# Designing a minibinder for a Rhodobacterales pyrophosphokinase

The target is 2-amino-4-hydroxy-6-hydroxymethyldihydropteridine pyrophosphokinase from Rhodobacterales.

Target sequence: MAVSRFWRSPAYPPGSGPDYVNAAAVVRTALGPEDTLAALHRIEATLGRTRTGGRWQARGIDLDLLAMGDLVLPDAATQDQWRALPPEQQVQATPGTLILPHPRLQDRGFVLAPLAEVAPSWRHPRTGRTVSQMLAALDPAALDGMAPLG

Starting binder: MREYLLTITFDYPESEDDEEVFISEETALSLLLSAAGPDDEEERAAIRDLVRAVFLIGYAVYLLYRRKNGGRRFDPKRSLPFRFRRR

A model of the two together, with the target as the first chain:
Amino acid sequence: MAVSRFWRSPAYPPGSGPDYVNAAAVVRTALGPEDTLAALHRIEATLGRTRTGGRWQARGIDLDLLAMGDLVLPDAATQDQWRALPPEQQVQATPGTLILPHPRLQDRGFVLAPLAEVAPSWRHPRTGRTVSQMLAALDPAALDGMAPLG
Amino acid sequence: MREYLLTITFDYPESEDDEEVFISEETALSLLLSAAGPDDEEERAAIRDLVRAVFLIGYAVYLLYRRKNGGRRFDPKRSLPFRFRRR
């Protein structure tokens, strides 16, 4: 198991809210992808609802499954289609099924910068690009306002 | 065993109320394992690993809570509709 540094990242669009903290991890499991996602959702729900010394409260923790080895779900054509969605459609669409690798991971500085610290050599099974290559290909603006913490 | 990659997102701390991060690893593990099937050791082992990964990050966020950031957390989307969260 490996965990990146924590990174402070801005809300988008600029000025829309407080910053976030992002990190990436590489974890091992014997679970399949749907069971892994269910476990991540369980952790989100538990941590979003538990407080020491009192009442349950929602928290802003999100756990997003990016990839499992070289799995492509649900299939290559569908994954390609979701990954290729134009930006204007991206705000309207939510997949009804698990899409792996995550269809937006190649576009996100707050994903790729920490991920490159723990899995620089992981290769996208549809594009053939590594995390390091995807990070290097980002528009510099995708990294604006990002800084490691600590 | 298969490796998976995940990203973890918190709101940057804006409050000195750190109770949300103070759940001990043991308490979170107990709650999550009580929700899992008692007979599925592979699921239970995966939950332990995921809780540890999340707690390393959550604990570091707790350590950062000593800073006031003054901002508020109101756009968790980050303009990203493709989060894998389920309701």

Every structure and binding outcome here is a computer prediction, not a measurement.

1. What happens when the binder takes Glu3Lys, Pro13Lys and Ile47Tyr together? The predicted effect is negative, and the parent, the best design so far, stays. The model cannot place this variant reliably. In the parent, Glu3 lies on the binder's strand against target Val26 and Arg28, while Pro13 and Ile47 only graze the target. A lysine might repel Arg28, but no swap is tested alone.

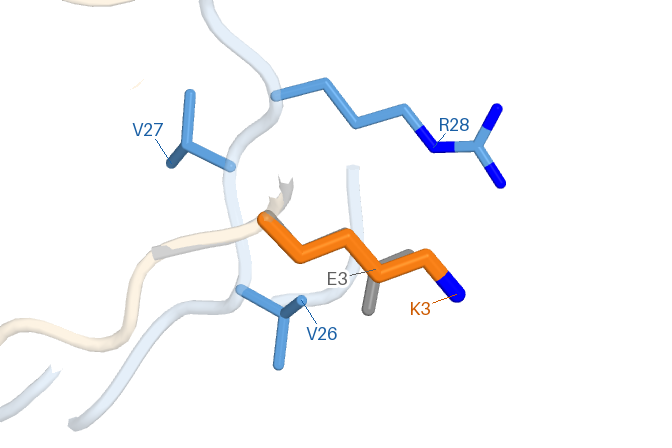
Glu3Lys beside target Val26, Val27 and Arg28, with the old side chain gray, the new one orange and target residues blue. Throughout, dashed lines are the polar contacts of just the one model drawn; some don't hold up in repeat predictions, and the text doesn't count them.

2. How do Met1Leu and Pro76Arg fare? They are predicted to be tolerated, with no gain, so neither is kept. At the binder's tip, leucine rests on target Arg28, Thr29 and Ala30 just as the similarly greasy methionine does. Loop position 76 makes no lasting contact as either residue.

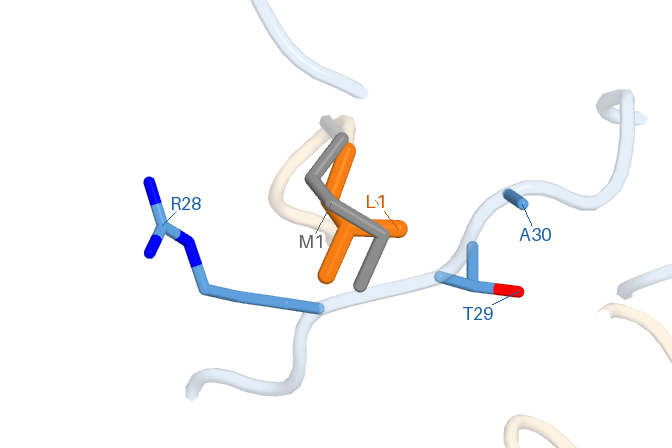
Met1Leu with target Arg28, Thr29 and Ala30.

3. What about Ala53Leu, in the binder's second helix? It is predicted to be advantageous and joins the parent. Alanine hardly reaches target Met1 and Val27, whereas leucine settles against target Met1 and Val3. The longer side chain probably fills spare room on this nonpolar surface, although a few contacts elsewhere drop away.

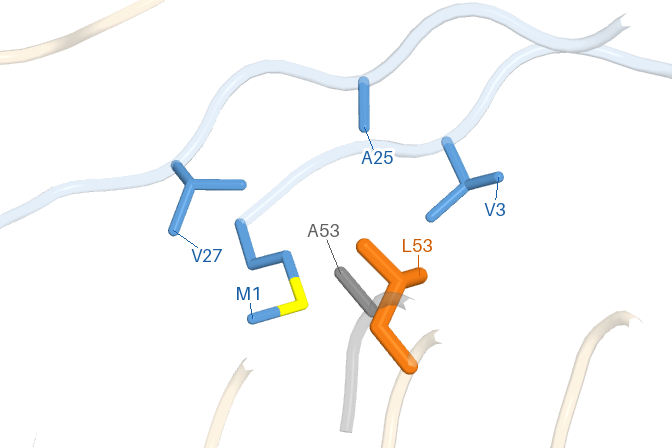
Ala53Leu with target Met1, Val3, Ala25 and Val27.

4. What do Pro13Tyr and Leu31Glu do? Their predicted effect is positive, and both are carried forward. In a binder loop, Tyr13 lies against target Pro18, where proline had no consistent partner. In the first helix, Glu31 trades leucine's contact with target Thr46 for a salt bridge to target Arg49. Ring stacking and charge pairing are both plausible gains, and their shares cannot be separated.

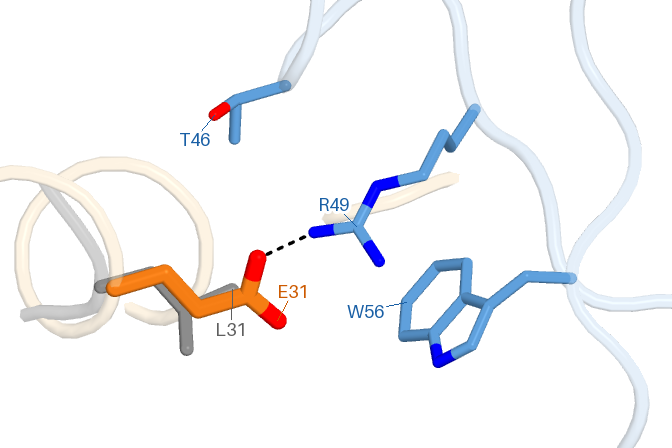
Leu31Glu with target Thr46, Arg49 and Trp56.

5. How does the binder's strand respond to Leu5Met and Thr7Leu? The pair is predicted to be tolerated, leaving the parent as it is. Met5 stays against target Leu66, Leu115 and Trp122 but no longer packs against Val26 or Ala67. Leu7 gives up threonine's side-chain hydrogen bond to target Asp64 and reaches target Phe110. Both keep their backbone hydrogen bonds, and the trades appear to even out.

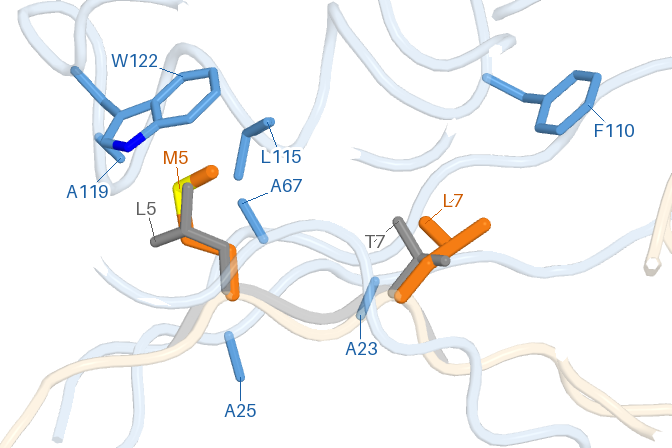
Leu5Met and Thr7Leu with target residues including Ala67, Phe110, Leu115 and Trp122.

6. Where do Thr7Asn, Tyr12Thr and Leu32Trp lead? The combination is predicted to be damaging and is dropped. Asn7 adds a hydrogen bond to target Asn22, and Thr12 leaves target Val21 to bond with Asp19 and Arg59. In the first helix, Trp32 gains target Ala39 but loses Thr46 and a backbone hydrogen bond to Arg42. Binder Glu20 also loses its salt bridge to target Arg59. New hydrogen bonds evidently do not guarantee a better prediction.

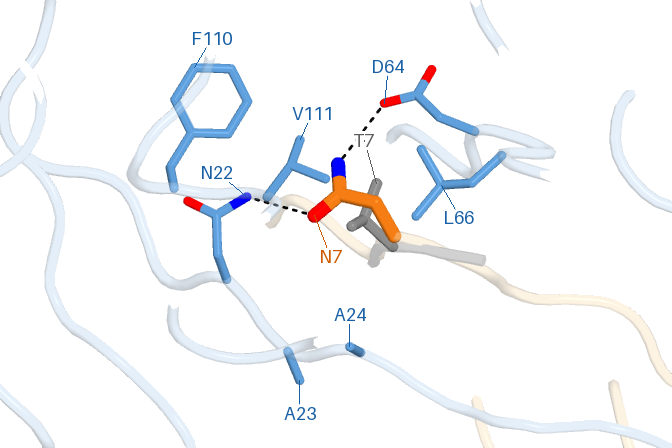
Thr7Asn with target residues including Asn22, Asp64, Leu66 and Val111.

7. What follows from Leu5Asp, Ile8Arg and Glu31Asn? The predicted effect is strongly negative, with no dependable binding pose, and the parent stands. Two swaps put charges where the binder's strand meets nonpolar residues: Leu5 against target Val26, Leu66, Leu115 and Trp122, and Ile8 against target Leu63. The third removes the charge that pairs with target Arg49. Any of them could contribute.

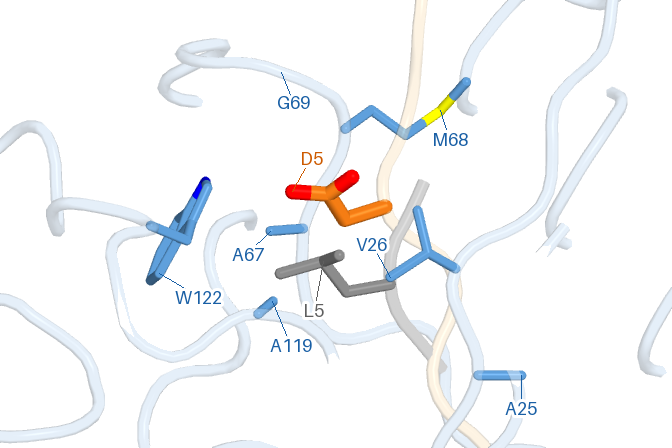
Leu5Asp, laid onto the parent's pose, with target residues including Val26, Ala67 and Trp122.

8. And Tyr4Phe, Val61Phe and Arg83Glu? Together they are predicted to be damaging, so none is kept. Phe4 retains tyrosine's partners along the strand, including target Val27, Thr36 and Met68, and helical Phe61 still touches target Phe6 and Val21. Loop residue Glu83 even removes a like-charge encounter with target Arg59. These contacts do not explain the decline, though losses elsewhere may, including binder Glu20's salt bridge to that arginine.

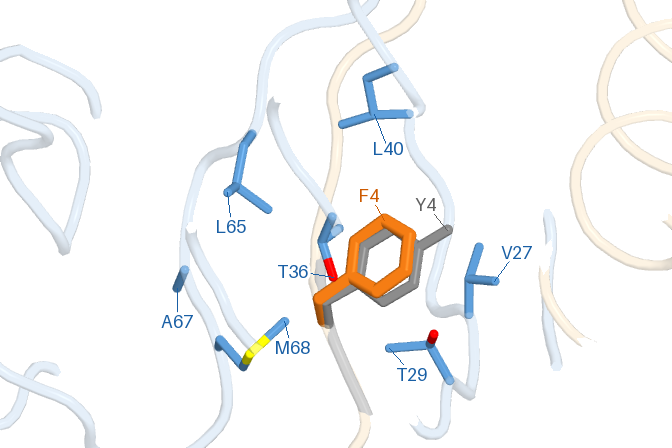
Tyr4Phe with target residues including Val27, Thr29, Thr36, Leu65 and Met68.

9. What comes of Glu19Ala and Phe84Asp, both in binder loops? The predicted effect is negative, and the parent is unchanged. Glu19 only brushes the target around Arg51, and alanine makes no stable contact. Phe84 lies against target Gly60 and Ile61, with a backbone hydrogen bond to Gly60, while aspartate merely skims target Arg104. Binder Glu20 and Val21 also lose their bonds to target Arg59 and Arg51, respectively, so either loop could be responsible.

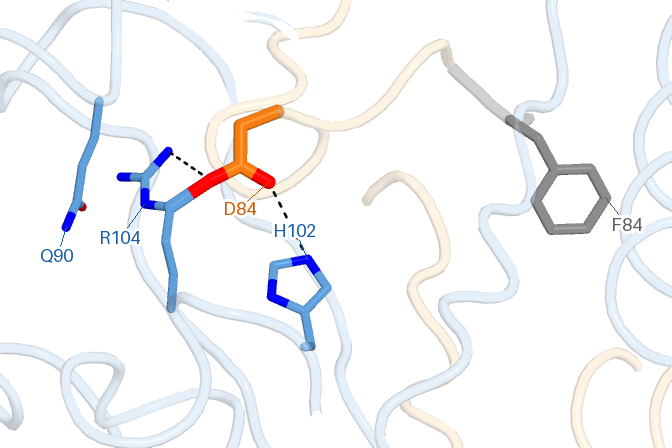
Phe84Asp, with the old binder laid onto the new pose, and target Gln90, His102 and Arg104.

10. How does the strand handle Thr7Ser, Thr9Gly and Asp11Gln? This trio is predicted to be advantageous and forms the new parent. Ser7 and Gly9 keep their backbone bonds to target Asp64 and Asp62, while shedding side-chain contacts that include hydrogen bonds to Asp64 and Asn22. Gln11 stays against target Tyr20 and adds a hydrogen bond to the backbone of Pro18. Smaller side chains may let the strand sit more comfortably, or glutamine's reach may matter more.

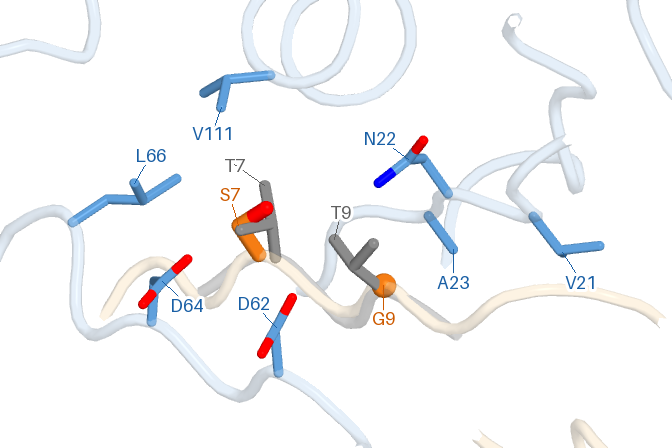
Thr7Ser and Thr9Gly with target residues including Asn22, Asp62, Asp64 and Leu66.

11. What is the effect of Leu6Glu, Glu43Asp and Phe55Ile? They are predicted to be severely damaging and are discarded. No trustworthy pose emerges. In the parent, strand residue Leu6 sits among target Val27, Leu40 and Leu63, probably a costly place to bury a charge. The other swaps shorten second-helix residues that form a salt bridge with target Arg42 and touch target Leu47, so they may share the blame.

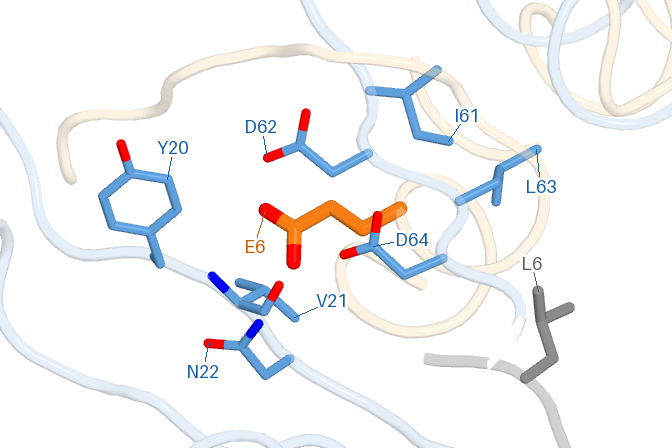
Leu6Glu, laid onto the parent's pose, with target residues including Asn22, Ile61, Leu63 and Asp64.

12. What does Leu5Arg do alone? Its predicted effect is negative, so leucine stays. Arginine preserves the strand's backbone bonds to target Leu66 and Ala67 and still touches Leu115 and Trp122, but loses Val26. Its long carbon stem can partly stand in for leucine, while its charged tip probably suits this greasy patch less well.

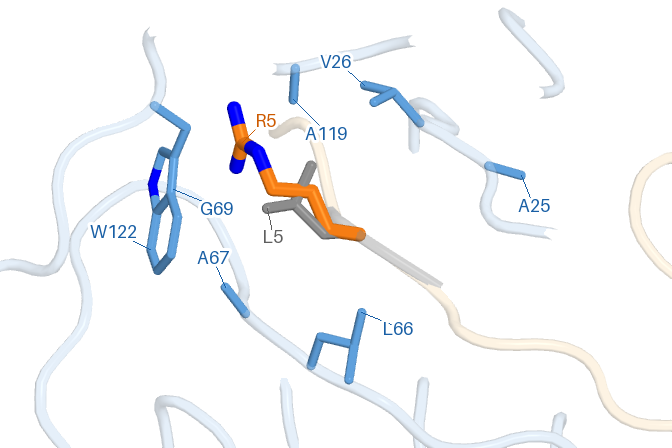
Leu5Arg with target residues including Val26, Leu66, Ala67 and Trp122.

13. How does Phe84His fare on its own? It is predicted to be tolerated, and the parent keeps phenylalanine. Histidine gives up target Gly60 and Ile61 and only grazes Gly48. Those loop contacts therefore seem dispensable, which suggests that losing them is not the whole explanation for trial 9.

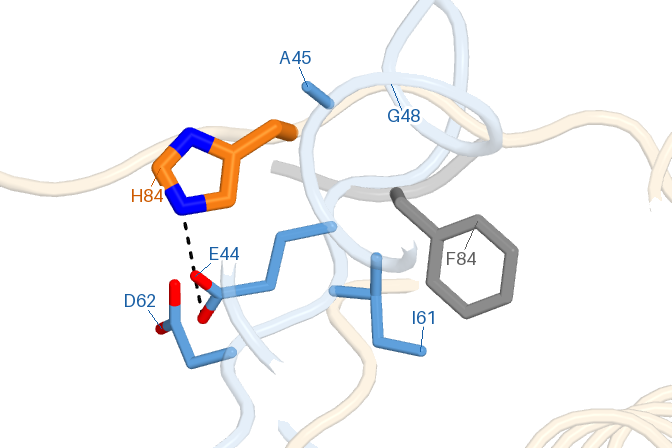
Phe84His, with the old binder laid onto the new pose, and target residues including Gly48 and Ile61.

14. What about Ile8Phe, Ile47Val and Val51Phe? The predicted effect is positive, and all three enter the parent. On the strand, Phe8 keeps isoleucine's contact with target Leu63, spreads over Ala23, Ala24 and Ala25, and adds a backbone hydrogen bond to Asn22. In the second helix, Phe51 presses against target Ile43 and Leu47, where valine only brushed Ile43. Val47 remains peripheral. The rings probably fill nonpolar space, though neither is tested separately.

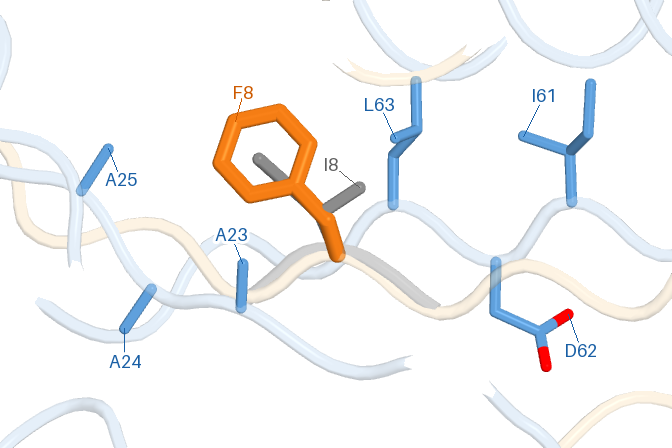
Ile8Phe with target residues including Ala23, Ala24, Ala25 and Leu63.

15. How does Leu5Arg behave in this parent? It is predicted to be strongly damaging and is rejected. The backbone bonds hold, but arginine now loses packing against both target Val26 and Leu66. Nearby, binder Arg2 loses its contacts with target Ala30, Leu31 and Gly32. A poorer fit at position 5 may unsettle this end of the strand.

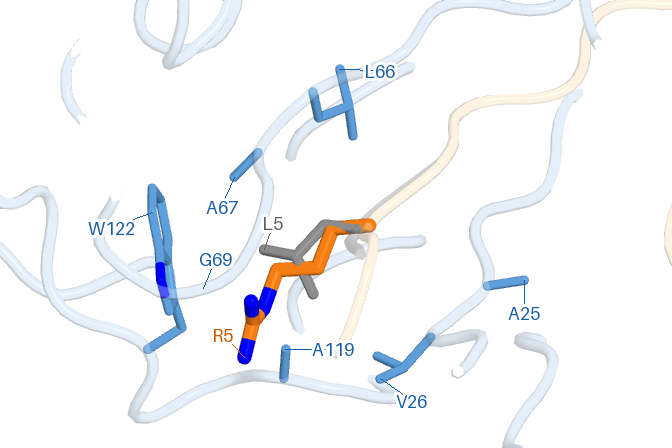
Leu5Arg with target residues including Ala25, Val26, Leu66 and Trp122.

16. What if Leu5Arg comes with Arg2Asn and Leu32Val? The set is predicted to be tolerated, and the parent is retained. Arg5 makes the same contacts as in trial 15, so one or both companions apparently offset its cost. Asn2 hydrogen-bonds to the backbone of target Leu31 instead of Ala30, and Val32 adds target Thr46 to its contacts with Arg42 and Ile43. Removing a positive charge near Arg5 might also help.

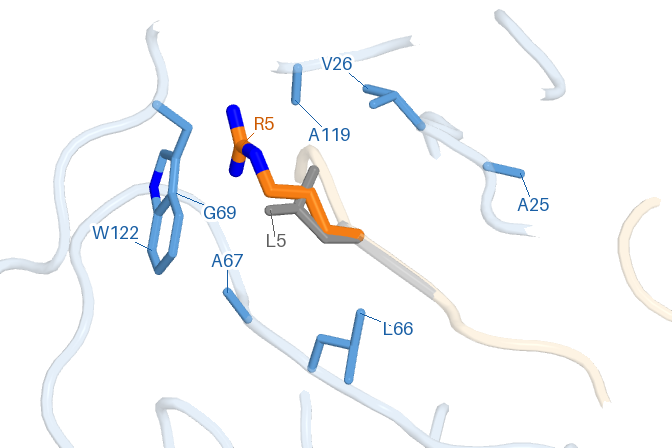
Leu5Arg with target residues including Val26, Ala67, Gly69 and Trp122.

The best design overall comes from trial 14. It carries Thr7Ser, Ile8Phe, Thr9Gly, Asp11Gln, Pro13Tyr, Leu31Glu, Ile47Val, Val51Phe and Ala53Leu, and its predicted binding is far better than the start's, with a confidently modelled interface.

Final binder: MREYLLSFGFQYYESEDDEEVFISEETALSELLSAAGPDDEEERAAVRDLFRLVFLIGYAVYLLYRRKNGGRRFDPKRSLPFRFRRR

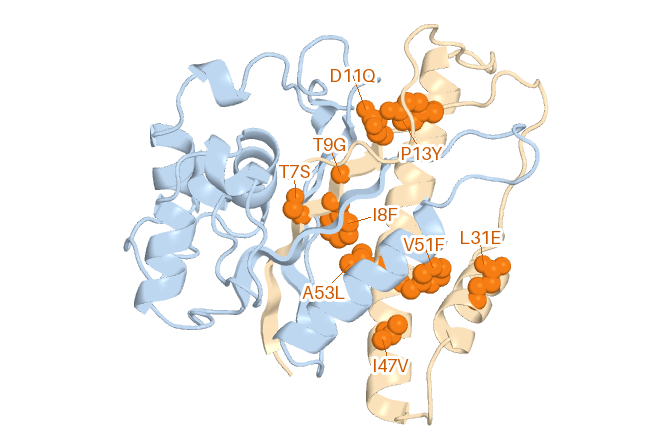
The final complex, with the target pale blue, the binder pale orange and side chains that differ from the start as orange spheres.

So what does this target want? The predictions favor a binder strand, residues 2 to 11, whose backbone pairs with target Val21 to Thr29 on one side and Gly60 to Gly69 on the other. Along it, they favor leucine at 5 against target Leu66, Leu115 and Trp122, leucine at 6 against Val27 and Leu40, and phenylalanine at 8 against Leu63. Small residues at 7 and 9 with glutamine at 11 do well as a group.

Beyond the strand, the predictions favor large nonpolar side chains at binder position 53, against target Met1, and at 51, against target Ile43 and Leu47. Tyrosine at 13 by target Pro18 and glutamate at 31 by target Arg49 do well as a pair. Of the advantageous swaps, only Ala53Leu is tested alone. Binder positions 1, 76 and 84 accept some change.

The main thing to avoid is charge at binder positions 5, 6 and 8. That evidence is direct for arginine at 5, although other swaps can offset its predicted cost, and comes only from combined swaps at 6 and 8.